# Reading an antibody interface with ThiS

The target is the thiamine biosynthesis protein ThiS from Actinomycetes.

Target sequence: MNVTVNGKDVELDGNATVATLLDTLGFPDKGVAVALDWAVLPRSEWDRELPDGAKVEVVTAVQGG

Starting antibody Fv, numbered sequentially along each chain: VH: QVQLVQSGAEVKKPGASVKVSCKAFGYTFTDNLMHWVRQAPGQGLEWVGWINPNSGYTYYAQKFQGRVTMTRDTSISTAYMELSRLRSDDTAVYYCARPASPFEWGLDSWGQGTMVTVSS VL: DIQMTQSPSSVSASVGDRVTIACQASQYIGNDLNWYQQRPGKAPQLLIYAASRLHSGVPSRFSGSGSGTDFTLTINSLQPEDFATYYCQQDKRSPFTFGGGTKLEIK

Predicted complex (target, then binder):
Amino acid sequence: MNVTVNGKDVELDGNATVATLLDTLGFPDKGVAVALDWAVLPRSEWDRELPDGAKVEVVTAVQGG
Amino acid sequence: QVQLVQSGAEVKKPGASVKVSCKAFGYTFTDNLMHWVRQAPGQGLEWVGWINPNSGYTYYAQKFQGRVTMTRDTSISTAYMELSRLRSDDTAVYYCARPASPFEWGLDSWGQGTMVTVSS
Amino acid sequence: DIQMTQSPSSVSASVGDRVTIACQASQYIGNDLNWYQQRPGKAPQLLIYAASRLHSGVPSRFSGSGSGTDFTLTINSLQPEDFATYYCQQDKRSPFTFGGGTKLEIK
């Protein structure tokens, strides 16, 4: 599947999730926040399958712990 | 103080395989992708692929699919690139390189390069 | 694959000159463009990332501009140590292809 991550085009396995996306691209799984298609995606939803063409933003969220 | 130290030069015959190593210093090896780039003598840079040292996930340029294998050993902070069924046009300097972070993909640290010569 | 075309392939210039090097992408890449300097016998070094951002430690005489498909590296007041080959690279989409290089000769 093809997704956009922080404006970069990435090819992932067809069953990719936010969790596998972070792992595949080397993002830390702590201290980050994720938005999917312009909406914040809570950590509890990181195991759901990404739609093809999804737009994902990953940002640091370390302030305030 | 990021430093990438590669294995020494190799001379191979056509049809053989070569495995180049890249040992990482000065950062947590599993936190960054490791890219491989090659340069034939007198030629430009050619991207080969990358490996995620944490998961072992790899992505290869289509030109190298089926001939390249990237691996790592996290216990010694070392990445490997193996190229099989060598031909004379695989003669090149092979570099490992890493981006500064998953947020900015410019390759800010490079190994010194490993010359691989393929000759009959 | 996104093809990156550099021009010129080589240029001769004098110390103190202003040199521009062009890089063109075959597809829209936004600002996802890096510039590298490679001195003879050495590994490449990152100069510019995100089209226009100067990498740490790079002299201010280097600058990058452009977006979309057309990009420029500018060297103001060329110095003897700037003798090198320069490469652009897109990191918008894998494979992260490089331009063919521009060799800068200083006379």

Every structure here, and every gain, loss or tie in binding, is computed rather than measured.

## The VH loops CDR-H2 and CDR-H3

True or false: does VH Y57F weaken binding?

Result: True, predicted binding is weaker. The tyrosine rests against target T24, while the phenylalanine variant yields no reliable structure. Only a hydroxyl is removed, so a polar group may matter here. The starting design remains the incumbent, the best so far.

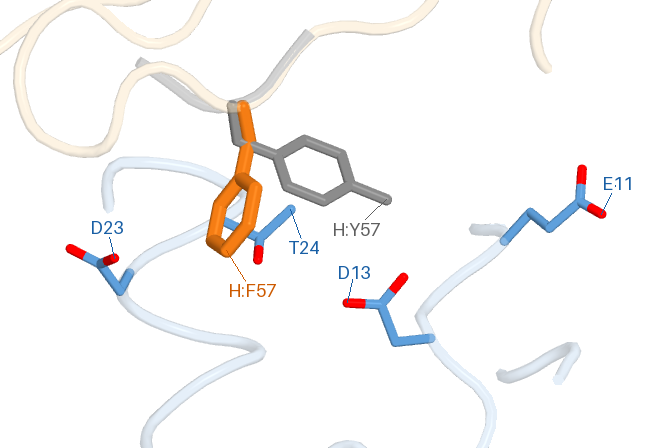
VH Y57F near target E11, D13, D23 and T24, with the old side chain gray, the new one orange and target residues blue. Here and below, any dashes link polar atoms that lie close in one sampled model; the discussion ignores those that don't recur across predictions.

How does VH F103I change binding?

Result: It erodes predicted binding. The phenylalanine lies against target F27, V58, V59 and T60. Isoleucine cannot be placed with confidence, but its smaller, branched side chain probably covers this largely nonpolar patch less well.

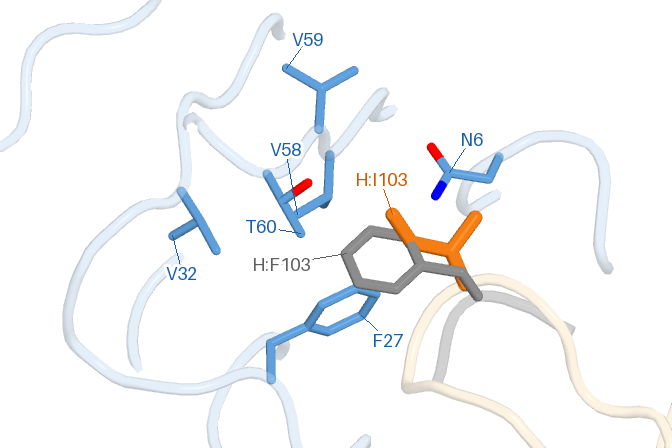
VH F103I near target F27, V58, V59 and T60.

Is the VH W105Q variant a better binder than the incumbent?

Result: No, it is predicted to be poorer. The tryptophan leans on target K8. The variant's pose is uncertain, though glutamine plausibly offers lysine's long chain less surface than a broad ring does.

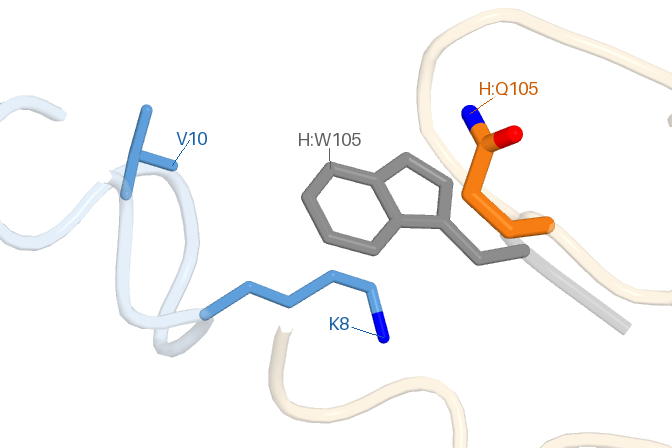
VH W105Q near target K8 and V10.

## The VL loops

What is the likely effect of VL S94I?

Result: A large predicted gain, and this variant becomes the incumbent. In CDR-L3, serine only grazes target D9, whereas isoleucine settles against target V10, probably burying nonpolar surface on that strand.

Contacts also shift elsewhere. VH L33 reaches target G26, VH W50 takes over from VH N52 in hydrogen bonding to the target T24 backbone, and VH N52 gains a bond to target D23. VH Y59 loses its bond to target E11.

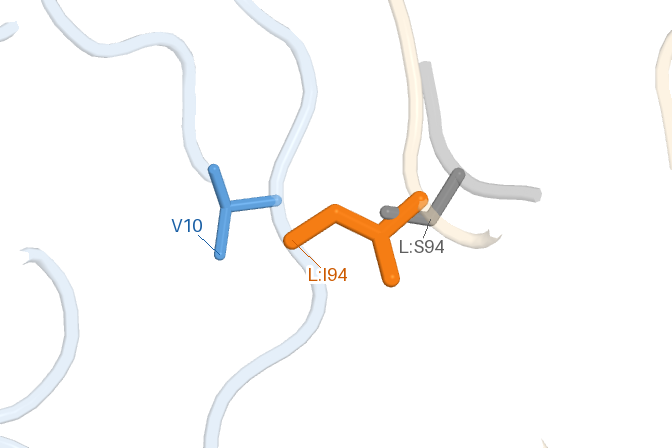
VL S94I beside target V10.

True or false: does VL R53N make a weaker binder?

Result: False, computed binding barely shifts. Neither residue at this CDR-L2 position keeps in touch with the target, which probably explains the tie. The swap is not kept.

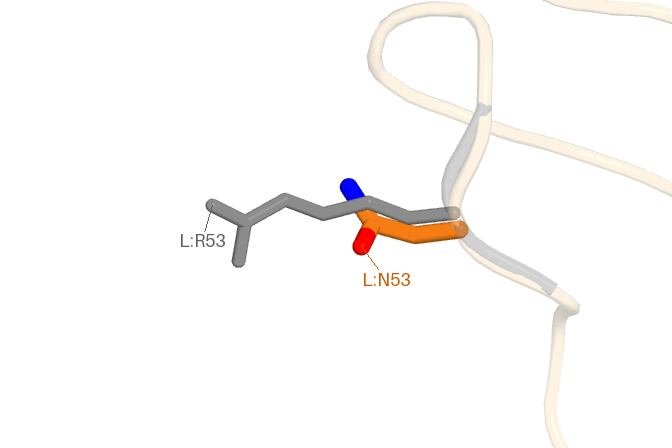
VL R53N, with no target residue close enough to draw.

Briefly, what does VL D32L do to binding?

Result: It sharply erodes predicted binding. In CDR-L1, aspartate forms a salt bridge with target K8. Leucine still touches that lysine but cannot pair with its charge, and a new salt bridge from VL K92 to target D9 apparently fails to compensate.

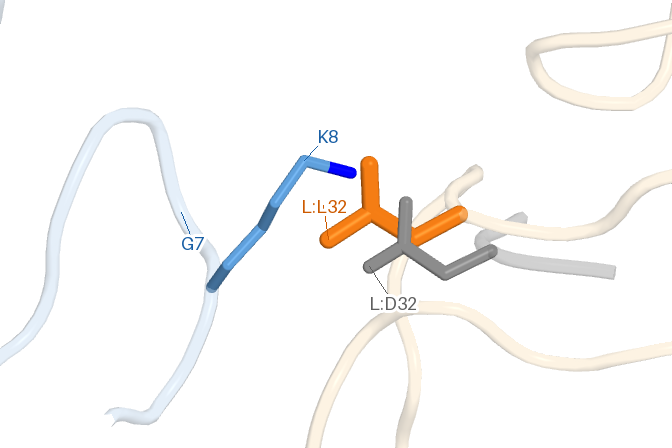
VL D32L near target G7 and K8.

## CDR-H3 and the surface around target F27

Does the VH P102F variant bind better than the incumbent?

Result: No, it is predicted to be far poorer. Proline fits against target G26 and F27, while phenylalanine meets target F27 and P28. Proline's compact ring may suit the surface at the glycine and also hold the loop in shape.

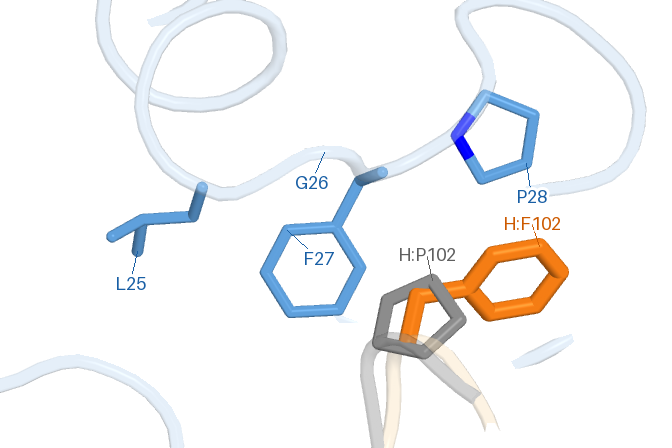
VH P102F near target L25, G26, F27 and P28.

What should we expect from VH F103L?

Result: A large loss in modelled binding. Leucine keeps the contact with target F27 but gives up target V58, V59 and T60. Taken with the isoleucine variant, this suggests that hydrophobicity alone is insufficient and the ring's reach matters.

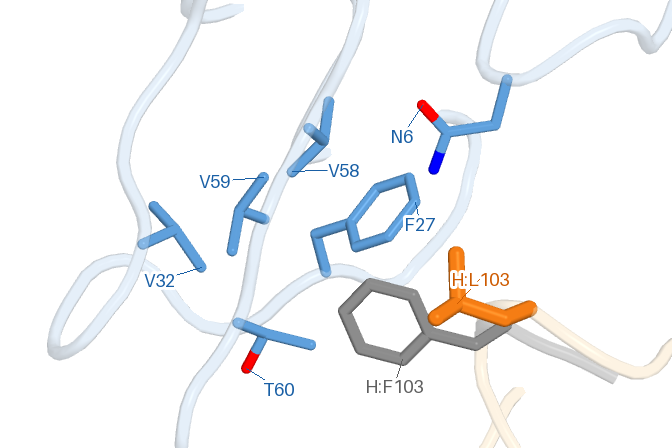
VH F103L near target F27, V58, V59 and T60.

## CDR-L1 and target K8

True or false: does VL D32E weaken binding?

Result: False, predicted binding hardly moves. Like aspartate, glutamate lies against target K8 and forms a salt bridge with it. VL K92 also pairs with target D9, as it does in the leucine variant, so the retained negative charge probably separates these outcomes. The incumbent keeps its aspartate.

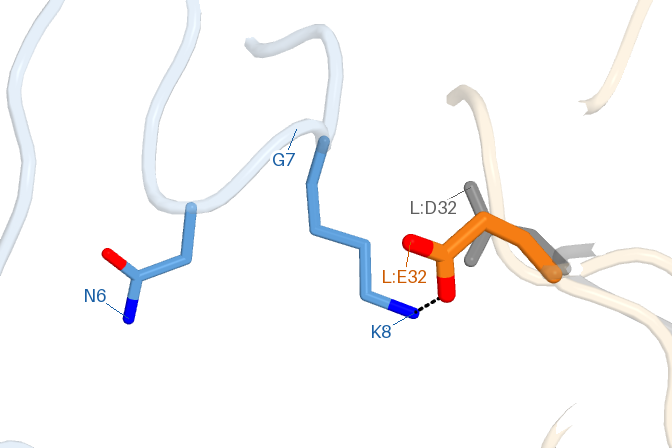
VL D32E near target N6, G7 and K8.

## CDR-H2 and the target helix

How, in short, does VH N52R change binding?

Result: It greatly erodes computed binding. Asparagine hydrogen bonds to the backbone and side chain of target D23. Arginine bonds to the backbones of target D23 and F27, touches target D23 and G26, and forms a salt bridge with that aspartate. These contacts do not explain the loss, though accommodating a long, flexible side chain may be costly.

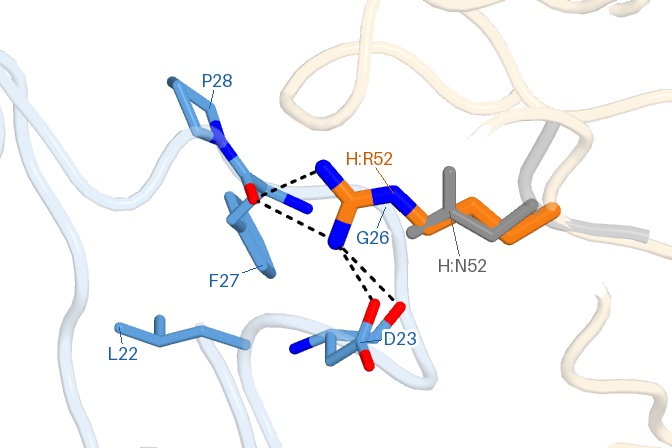
VH N52R near target L22, D23, G26, F27 and P28.

Is the VH Y57H variant a better binder than the incumbent?

Result: Yes, it is predicted to be better, and the new incumbent is VH Y57H + VL S94I. Histidine preserves tyrosine's contact with target T24 and adds a hydrogen bond to target D23. The shorter side chain seems to put a donor where the aspartate can use it.

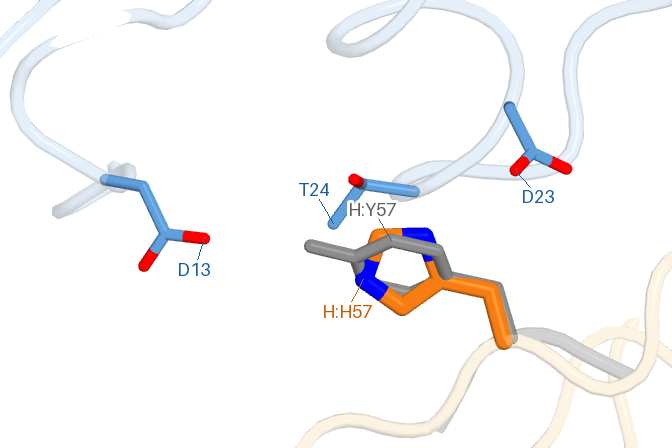
VH Y57H near target D13, D23 and T24.

What is the likely effect of VH Y59R?

Result: No real change is predicted, and tyrosine stays. In the incumbent it hydrogen bonds to the target E11 backbone and touches target T24; arginine keeps only the bond. VH W50 and VH H57 also lose their contacts with target T24, while VL K92 gains packing and a salt bridge with target D9. These changes may offset each other.

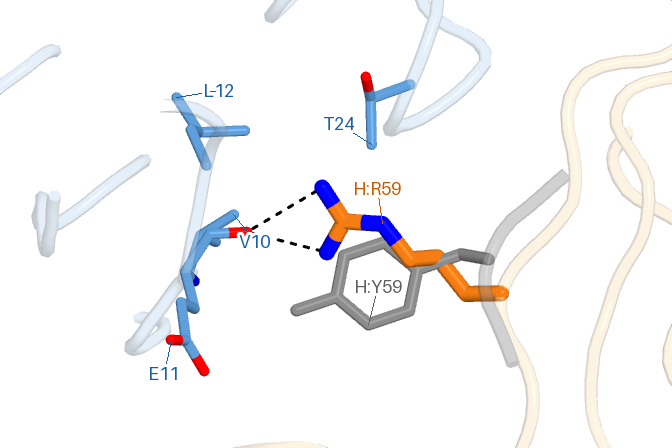
VH Y59R near target V10, E11, L12 and T24.

## The VH loops around target D23 to P28

True or false: does VH P102Q make a weaker binder?

Result: True, modelled binding weakens. Glutamine touches target P28 in place of proline's partners, target G26 and F27. Both this polar replacement and the earlier aromatic one leave the glycine, supporting the idea that proline's shape matters.

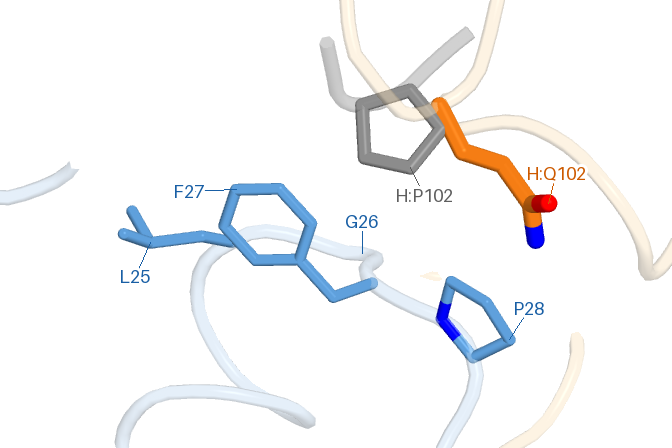
VH P102Q near target L25, G26, F27 and P28.

How does VH N52S affect binding?

Result: It erodes predicted binding severely. Serine keeps the bond to the target D23 backbone and touches target T24, but loses the bond to the aspartate's side chain. VH N54 picks up a bond to target D23, while VH W50 loses its bond to the target T24 backbone. With both longer and shorter replacements faring badly, asparagine's geometry appears important.

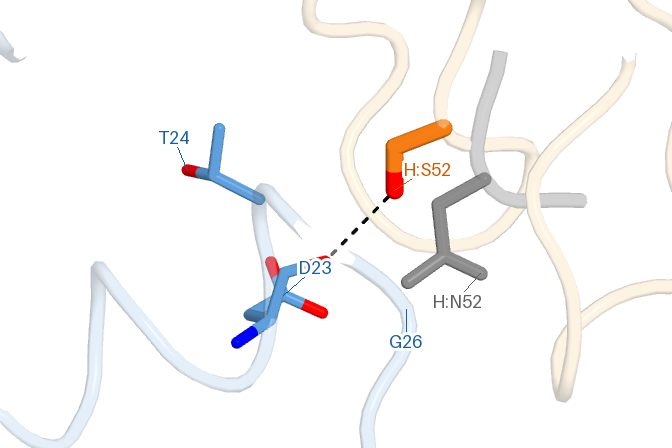
VH N52S near target D23, T24 and G26.

## CDR-L3, CDR-H2 and the target's aspartates

Does the VL R93K variant bind better than the incumbent?

Result: No, they are predicted to be on par, and arginine stays. Lysine still rests against target D9 but lacks arginine's salt bridge to it, suggesting that this bridge contributes little.

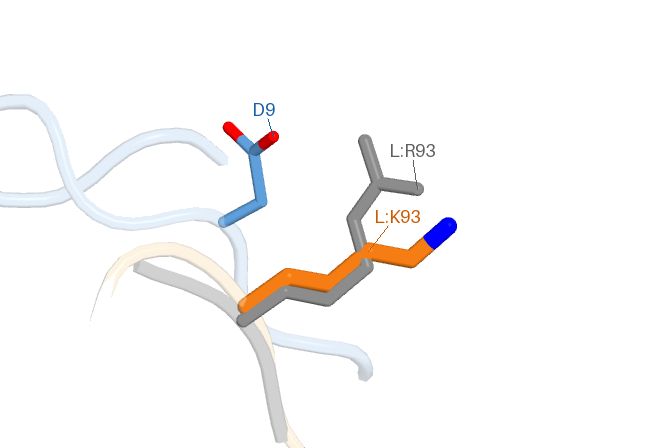
VL R93K beside target D9.

What should we expect from VH H57T?

Result: A gain in predicted binding, making this variant the incumbent. Threonine retains the hydrogen bond to target D23 and now sits against that residue instead of target T24. A compact hydrogen bond donor may fit this part of the helix better than a ring.

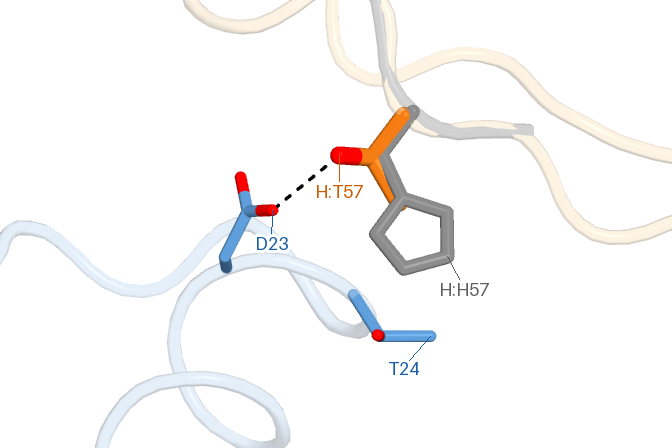
VH H57T near target D23 and T24.

## The whole interface

The best design overall is VH Y57T + VL S94I relative to the start. It is predicted to bind far better, and its interface is modelled with confidence.

Final sequence: VH: QVQLVQSGAEVKKPGASVKVSCKAFGYTFTDNLMHWVRQAPGQGLEWVGWINPNSGTTYYAQKFQGRVTMTRDTSISTAYMELSRLRSDDTAVYYCARPASPFEWGLDSWGQGTMVTVSS VL: DIQMTQSPSSVSASVGDRVTIACQASQYIGNDLNWYQQRPGKAPQLLIYAASRLHSGVPSRFSGSGSGTDFTLTINSLQPEDFATYYCQQDKRIPFTFGGGTKLEIK

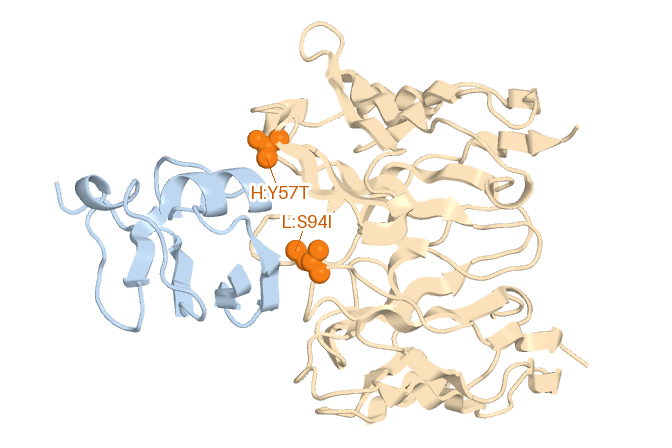
The final complex, with the target pale blue, the binder pale orange and the side chains changed by VH Y57T + VL S94I as orange spheres.

Along the target strand from K8 to V10, the predictions favor a nonpolar isoleucine at VL 94, a broad tryptophan at VH 105 and either acidic residue at VL 32. VL D91 and VL K92 also bond to this strand, although no variant tests them.

At the target helix, they favor compact hydrogen bond donors facing target D23: asparagine at VH 52, and threonine ahead of histidine at VH 57. Around target F27, they favor proline at VH 102 and a phenylalanine at VH 103 that reaches target V58 to T60. VL 53, VL 93 and VH 59 tolerate the swaps tried.

The predictions argue against removing the charge at VL 32, trading the rings at VH 103 and VH 105 for smaller side chains, leaving VH 57 without a polar group, or replacing VH P102 or VH N52, even when the replacement appears to offer more contacts.